An arginine on a strand of the hydrogenase maturation factor HypD, from Rhodobacter capsulatus, meets our nanobody in an unusual way: it touches a tyrosine, hydrogen-bonds to the backbone, and sits close to a lysine of like charge. The structures and binding effects described here all come from computation, so they may be mistaken.

The target sequence: MKFASEFRDPALAKGLLAEIARLADQIGATAEKPVHIMEICGGHTHSIFRYGLDKLIHPGIEFIHGPGCPVCVLPRARVDECIEIAGRPEVIFCTFGDAMRVPGSKLSLMQAKAAGADIRMVYSPLDALELARRNPGREVVFFGLGFETTTPSTALAIQQAAREGLANFSVFCNHITVPEPIRALLDDPYMRLDGFIGPGHVSMVIGIHPYDFIAEDYGKPLVVAGFEPTDLLQSVLMVLRQISQGRAAIENQYARVVPEHGNRVSLAAIADVYERRPSFEWRGLGEIDASGLRIRAAYRAHDAEEKFGVGYAGQRAAVEEAEGCACGAVMTGRMKPVACAQFGKGCTPEMPLGALMVSSEGACAAYWQYGGARAAE

The starting nanobody, numbered sequentially rather than by an antibody scheme: QVQLQESGGGLVQPGGSLRLSCAASGFTFSSYGMSWVRQAPGEGREWVSSISYSGSSTYYADSVKGRFTIARDNVKNTLYLLMDSLKSDDTAVYYCAKDMYSSWLGPFDYWGQGTQVTVSS

The two are predicted to dock like this:
Amino acid sequence: MKFASEFRDPALAKGLLAEIARLADQIGATAEKPVHIMEICGGHTHSIFRYGLDKLIHPGIEFIHGPGCPVCVLPRARVDECIEIAGRPEVIFCTFGDAMRVPGSKLSLMQAKAAGADIRMVYSPLDALELARRNPGREVVFFGLGFETTTPSTALAIQQAAREGLANFSVFCNHITVPEPIRALLDDPYMRLDGFIGPGHVSMVIGIHPYDFIAEDYGKPLVVAGFEPTDLLQSVLMVLRQISQGRAAIENQYARVVPEHGNRVSLAAIADVYERRPSFEWRGLGEIDASGLRIRAAYRAHDAEEKFGVGYAGQRAAVEEAEGCACGAVMTGRMKPVACAQFGKGCTPEMPLGALMVSSEGACAAYWQYGGARAAE
Amino acid sequence: QVQLQESGGGLVQPGGSLRLSCAASGFTFSSYGMSWVRQAPGEGREWVSSISYSGSSTYYADSVKGRFTIARDNVKNTLYLLMDSLKSDDTAVYYCAKDMYSSWLGPFDYWGQGTQVTVSS
């Protein structure tokens, strides 16, 4: 059984693979001198490994797994700050499930829950808002984690809490933006990136024009892609066409879903609630200017950093990565997950040492789930 | 701290010209799109013009096309609006607005205090 035959349209997939191979050969791409294409979004990373696109595609094409998984870039220090807040007896700490297993310096949120902290898994910021209504004697704190796909719903919950005068709801804001880490990666003299698969879900919110600097300033093509295997194959083909033609532009393969200028209502909510932090820490990437969001002074009553004096409102301690964890090298494309000394030994999905092993969208988790089984085949 | 400071407004006769400036500080000016938005007395805010982060793309509301020119100086961190052939309908407070991203259509995360433009004989 071939992975291409598992696609919704196997004939289209075979045609796309053939054309990709033709252009890769025309460009002179080989396993020794590959074309490096970064998929920014963790959803694309997951789809690539699930359908084996990394194995089906021409050996001169190398995928680089980008920083578009918010759990994957969550610093240990931010996990420690979550645990500090959640350890307060008055606090109900609400988080998405994926974040619960990310290692802090001593504990994960899941381990803190087992030790007695009132930590609850929620599926939206509205669940946390409802908890605050039902528990007026408690402080309900929502962990605001994610890129622009999730930022609007958190903003709407903050706006609603303010309208209701709901004083016991706050957000520990760890919302981040997509363009700024891409610029940081392109400025890294050790990074060699020839093109990009742009995020599908983030781009539904922000549109395609926030990426214009990638083409204009760095001369690199970016294609905003859907998540179906044929969407990804078509997007790779579009990147290769630009490279073969010596051009760089931002193209929208996912135009059936992604509006050119994004979602105006969502963007208005983001601009109302948040402002950019001067600098923000990214696990494996360091400090990146203007890449994190903080809650505006107008909504200060709903800012957990201000309310509890933690994080950027408090004194931040330097927190080193776990000994032997190579998350930074994997995220920047300097190392494959299987080359990490801890992979499958000290770092497993059940016992993750690093953040990339936690989410199914993380490169290490994807290799664990799909890479080993497919390699044995 | 992000600051946007408009200047160059004033009283002018119909058909006259003005040059508005917006001095920016507290952020990397060259990373973000910028816009001019105006508000006449008793009216809502009206988008006037936008410019991309590099200055490579400019956009204008239909009501000002051909009369207004937006520009930016990324070395001096200054946004400009050159207004020619002014009409009484151009009377408004003019605001400088920072795009949250490198694009040009918003959202706008910071606004200046505004500068008054009055067109009357």

That arginine is HypD's R276. Beside it, M100 of the binder's CDR3 rests on target I270 and L293, while binder Y101 lies against target P179, I206 and P210 and hydrogen-bonds to E148. CDR2 faces an acidic helical stretch of HypD bearing D212, E216 and D217. Each design mutates the running best, initially this starting nanobody.

Predicted affinity following M100L/S102Y/L105S, all in CDR3, turns out far lower. Originally, binder S102 hydrogen-bonds to the backbone of target P210, and binder L105 leans on target H261. The variant cannot be placed reliably, so there are no new contacts to tell us which mutation does the damage.

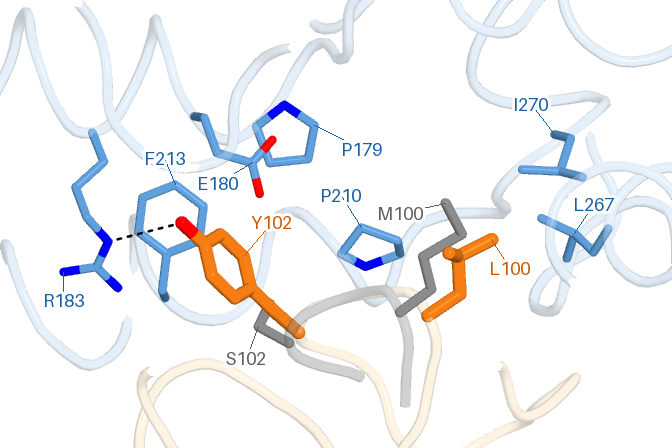
S102Y and M100L near target P210, F213 and I270, with old side chains gray, new ones orange and target residues blue. In every panel, a dashed line is a polar contact in that particular model; the text counts only contacts that most of the models share.

The S31D/S54R variant's modelled binding parallels that of the running best. In CDR1, D31 gains a salt bridge to target R183; in CDR2, R54 gains one to target D217. However, binder Y53 and S56 lose hydrogen bonds, which may offset the new charge pairs. Neither mutation is kept.

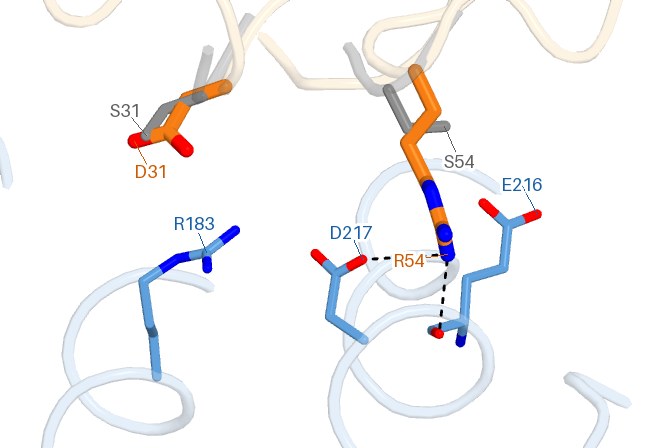
S54R and S31D with target R183, E216 and D217.

The S31D/S102L/L105E variant is expected to bind far less avidly than the running best. It replaces the CDR3 side chains that meet target P210 and H261, and no dependable pose emerges. Like the first design, it enlarges binder position 102, so crowding there is a possible cause.

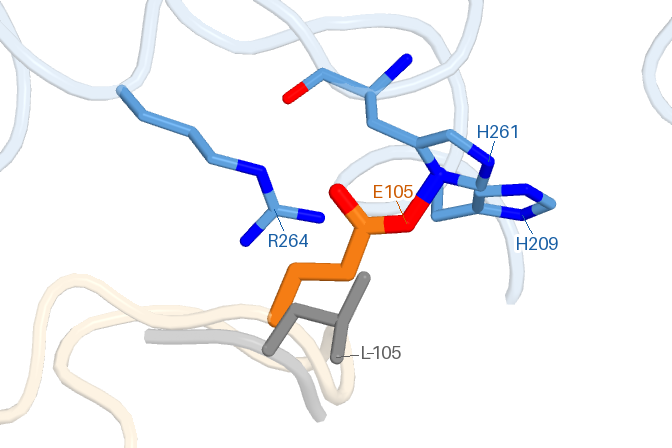
L105E with target H209, H261 and R264.

Against the running best, S57K is predicted to make the nanobody a better binder. This CDR2 serine has no lasting contact, whereas the longer, positive lysine forms a salt bridge with target D212. It appears to add an attraction without disturbing its neighbours, and we carry it forward.

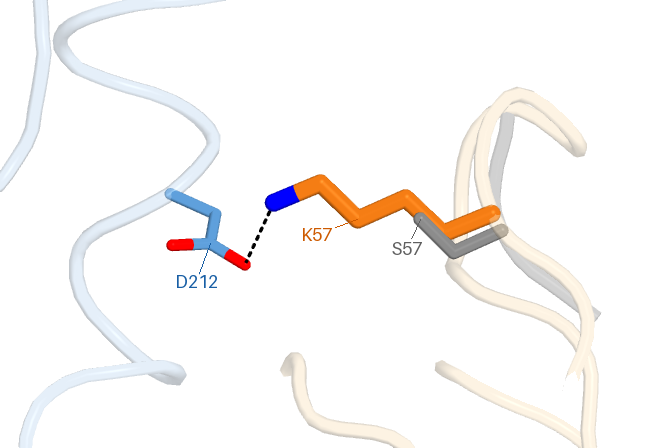
S57K with target D212.

S54R/S103T/L105E, within the binding loops, has a neutral influence on computed binding. Binder R54 again pairs with target D217, and T103 in CDR3 adds contact with target P210, but position 105 stops packing against target H261. Gains and losses may cancel, and the running best stands.

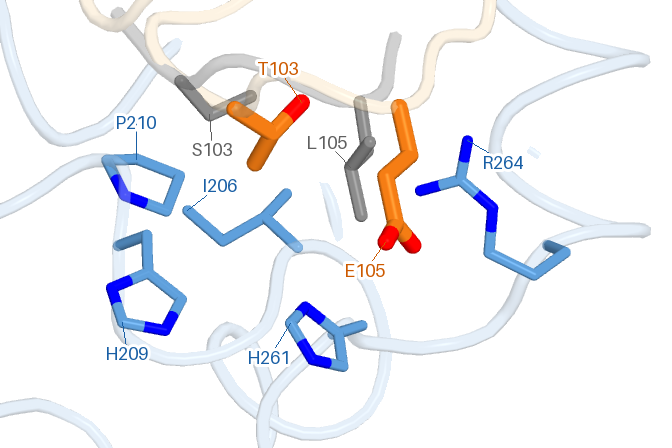
L105E and S103T near target H209, P210 and H261.

Following S54R alone, HypD is predicted to be bound better than by the running best. Serine offers a hydrogen bond to target E216; arginine lies along that residue, bonds to its backbone and pairs with D217. Binder K57 now also reaches target E216, although binder S56 lets go of it. R54 is kept, and its benefit suggests that S103T/L105E held back the previous design.

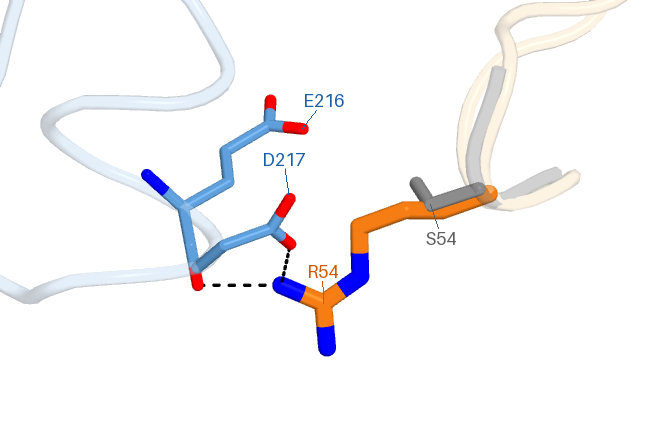
S54R with target E216 and D217.

Computed affinity following M100F/S103T/L105E is essentially unchanged. Binder F100 adds packing against target R276 and L293 but leaves A271, and binder E105 hydrogen-bonds to target H261. Meanwhile the binder's R54, Y101 and W104 each lose some packing, perhaps balancing the account. The set is dropped.

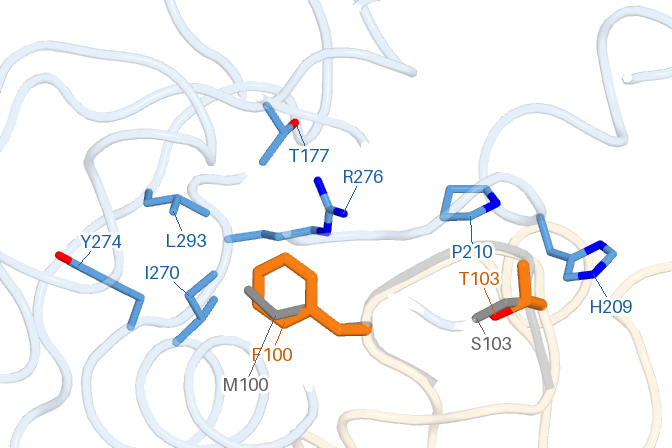
M100F and S103T near target H209, P210, I270, R276 and L293.

In predicted binding, the M100E/Y101M variant greatly underperforms the running best. It has no trustworthy pose, so we reason from the old contacts. Glutamate puts a charge where methionine touched the target's nonpolar I270 and A271, and removing binder Y101 takes away both a well-packed ring and the hydrogen bond to target E148. Either could be costly.

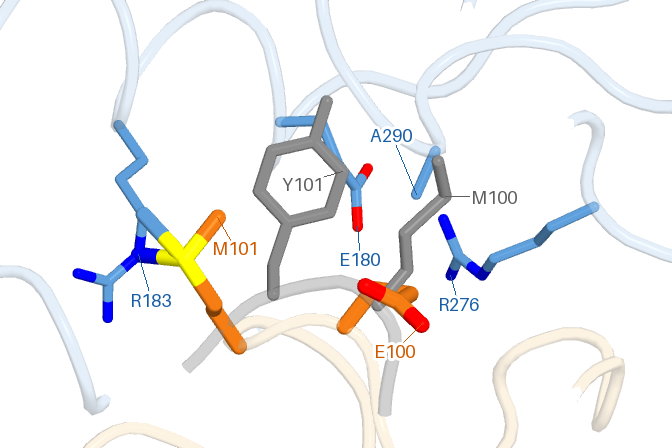
Y101M and M100E, with the old binder laid onto the new pose, near target E180, R183, R276 and A290.

The G44E/M100F/L105E variant is expected to bind more avidly than the running best. Binder F100 spreads across target I270, A271, R276 and L293, plausibly covering this largely nonpolar patch more fully than methionine. Binder E105 touches target H209 and hydrogen-bonds to H261, while framework residue 44 makes no stable contact before or after. All three mutations go forward, with the credit unassigned.

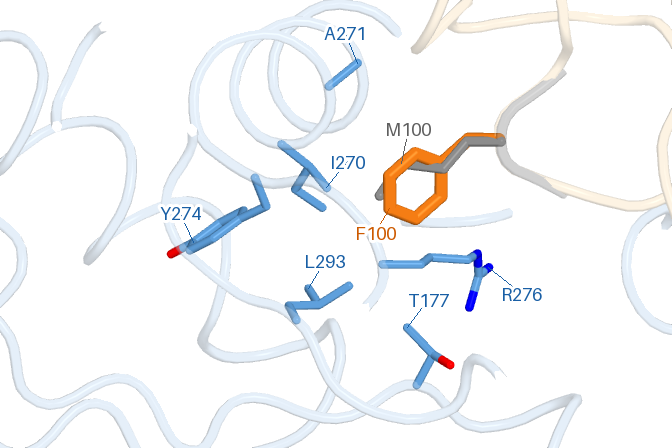
M100F among target I270, A271, R276 and L293.

Against the running best, S31D/S103T is predicted to leave a poorer binder. Binder D31 pairs with target R183, and the threonine reaches target P210. Elsewhere, though, binder F100 slips off target A271 and binder W104 off target H209. Local gains can apparently cost packing further along the loop.

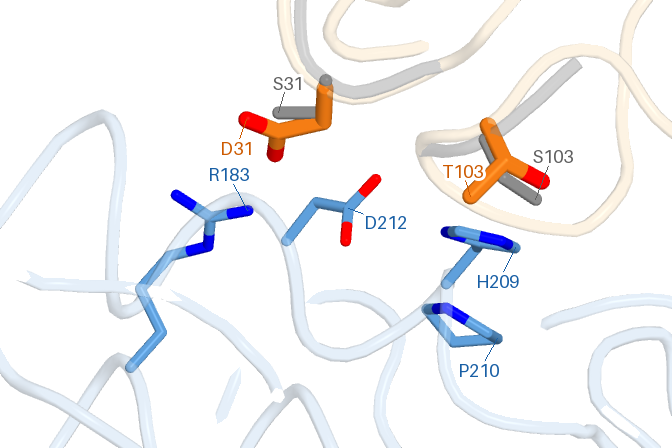
S103T and S31D near target R183, H209 and P210.

S103L, within CDR3, disfavors binding in the model. Serine sits against target H209, whereas leucine contacts H261 instead. Binder W104 makes the same switch, and binder K57 loses its salt bridge to target D212. Although new contacts form elsewhere, the larger side chain seems to shift the interface unfavorably.

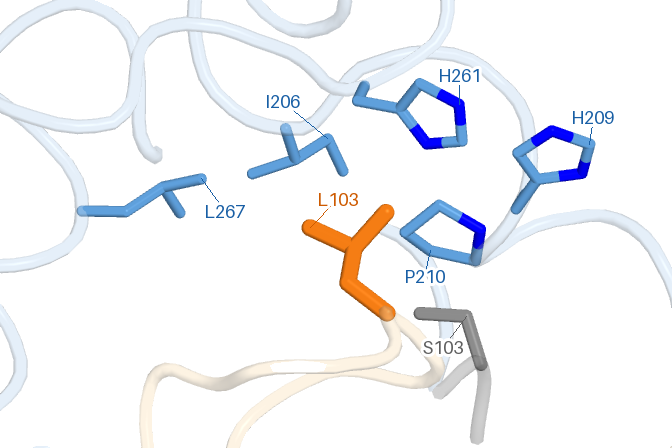
S103L near target H209, P210 and H261.

Following E44G/S103T/E105Y, the target is expected to be bound slightly better than by the running best. Binder Y105 gives up glutamate's hydrogen bonds but still lies against target H209 and H261, whose rings may suit an aromatic partner. Binder T103 adds target P210, and the framework regains its glycine, still without contact. This becomes the running best, though the small gain cannot be traced to one mutation.

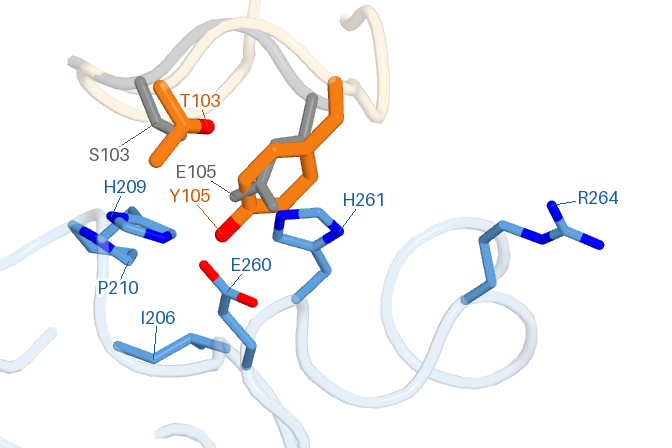
E105Y and S103T near target H209, P210 and H261.

Modelled affinity following S88P/S102T/Y105E turns out lower. Framework P88 has no steady partner on HypD, and binder T102 hydrogen-bonds to the backbone of target P210, a residue the serine only grazes in the running best. Binder E105 bonds to target H261 but loses H209, so removing the ring is a plausible cause.

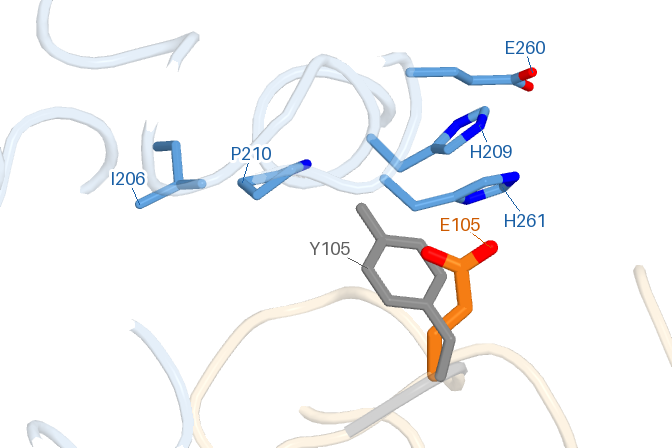
Y105E near target H209, P210 and H261.

The S31D/S88P/Y105E variant's computed binding falls short of the running best. Binder D31 finds target R183, and binder E105 hydrogen-bonds to target H261 and R264. Yet both 104 and 105 of the binder lose their packing on target H209, and the added polar contacts apparently do not compensate.

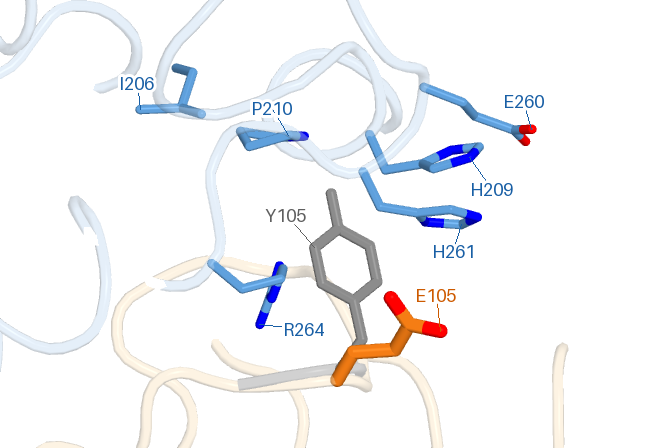
Y105E with target H209, H261 and R264.

The Q5V/Y105E variant is predicted to bind less avidly than the running best. Framework position 5 does not engage HypD. Here binder E105 retains both target histidines, while binder R54 and Y101 lose some packing. Y105E is common to three successive setbacks, which points to a preference for tyrosine that contact with target H209 alone cannot explain.

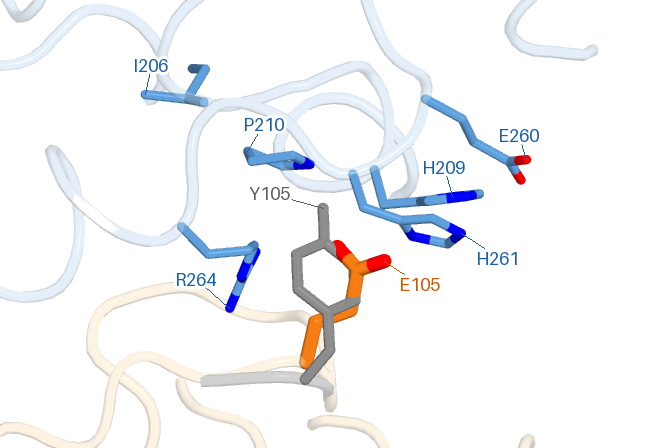
Y105E beside target I206, H209, H261 and R264.

Against the running best, T28K/S31D is predicted to leave binding about the same. Both mutations lie in CDR1, where K28, like the threonine before it, finds no regular partner, and D31 makes its familiar salt bridge to target R183. Neither is retained.

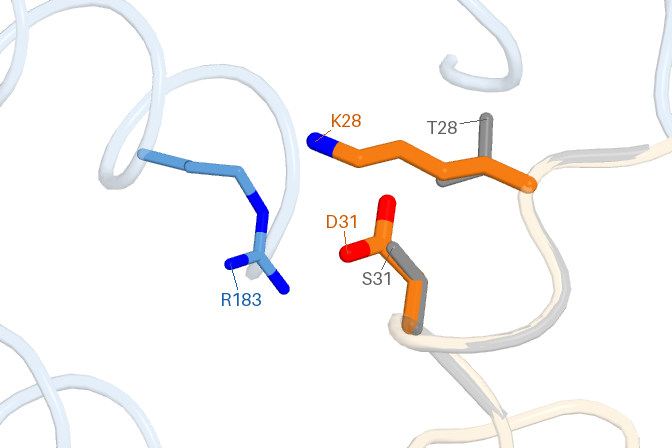
S31D and T28K with target R183.

S31D by itself has a neutral influence on modelled binding. The bridge to target R183 forms again, and binder Y105 gains contact with target R264. A salt bridge may only repay the cost of stripping water from its charges, which could explain why this one adds nothing. Serine stays.

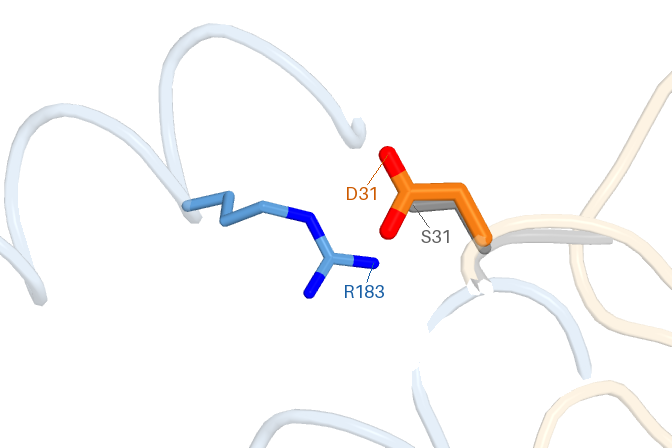
S31D with target R183.

The best design overall carries S54R/S57K/M100F/S103T/L105Y. Its interface is modelled with confidence, and it is predicted to bind far better than the starting nanobody.

Its sequence: QVQLQESGGGLVQPGGSLRLSCAASGFTFSSYGMSWVRQAPGEGREWVSSISYRGSKTYYADSVKGRFTIARDNVKNTLYLLMDSLKSDDTAVYYCAKDFYSTWYGPFDYWGQGTQVTVSS

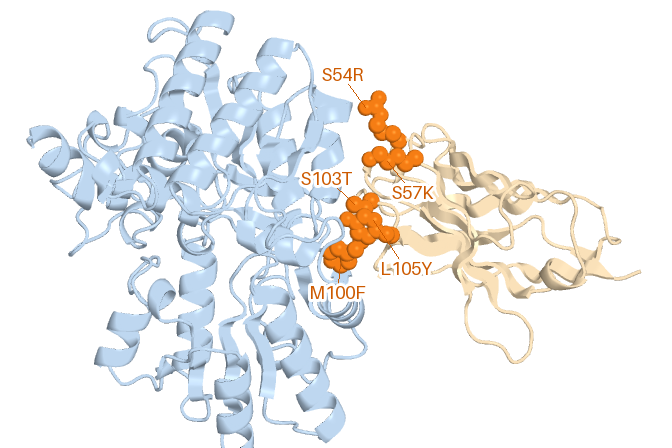
The final complex, with HypD pale blue, the nanobody pale orange and side chains that differ from the start as orange spheres.

The predictions favor long, positive side chains at binder positions 54 and 57, facing the target's D212, E216 and D217; these are the gains shown by single mutations. Alongside them, binder Y53 covers target F213. In CDR3 the favored pattern, inferred from combined mutations, is aromatic: F100 on the target patch around I270 and L293, Y101 reaching target E148 and P179, W104 against target H209, and Y105 against target H209 and H261.

Between those rings, the predictions favor small residues, with serine at 102 and serine or threonine at 103, though threonine shows no benefit of its own. They argue against bulk at either position, against exchanging Y105 for glutamate, and against charging position 100 while removing the ring at 101. An extra salt bridge from position 31 earns no predicted advantage, so charge is best spent on HypD's acidic helix, with the CDR3 packing left intact.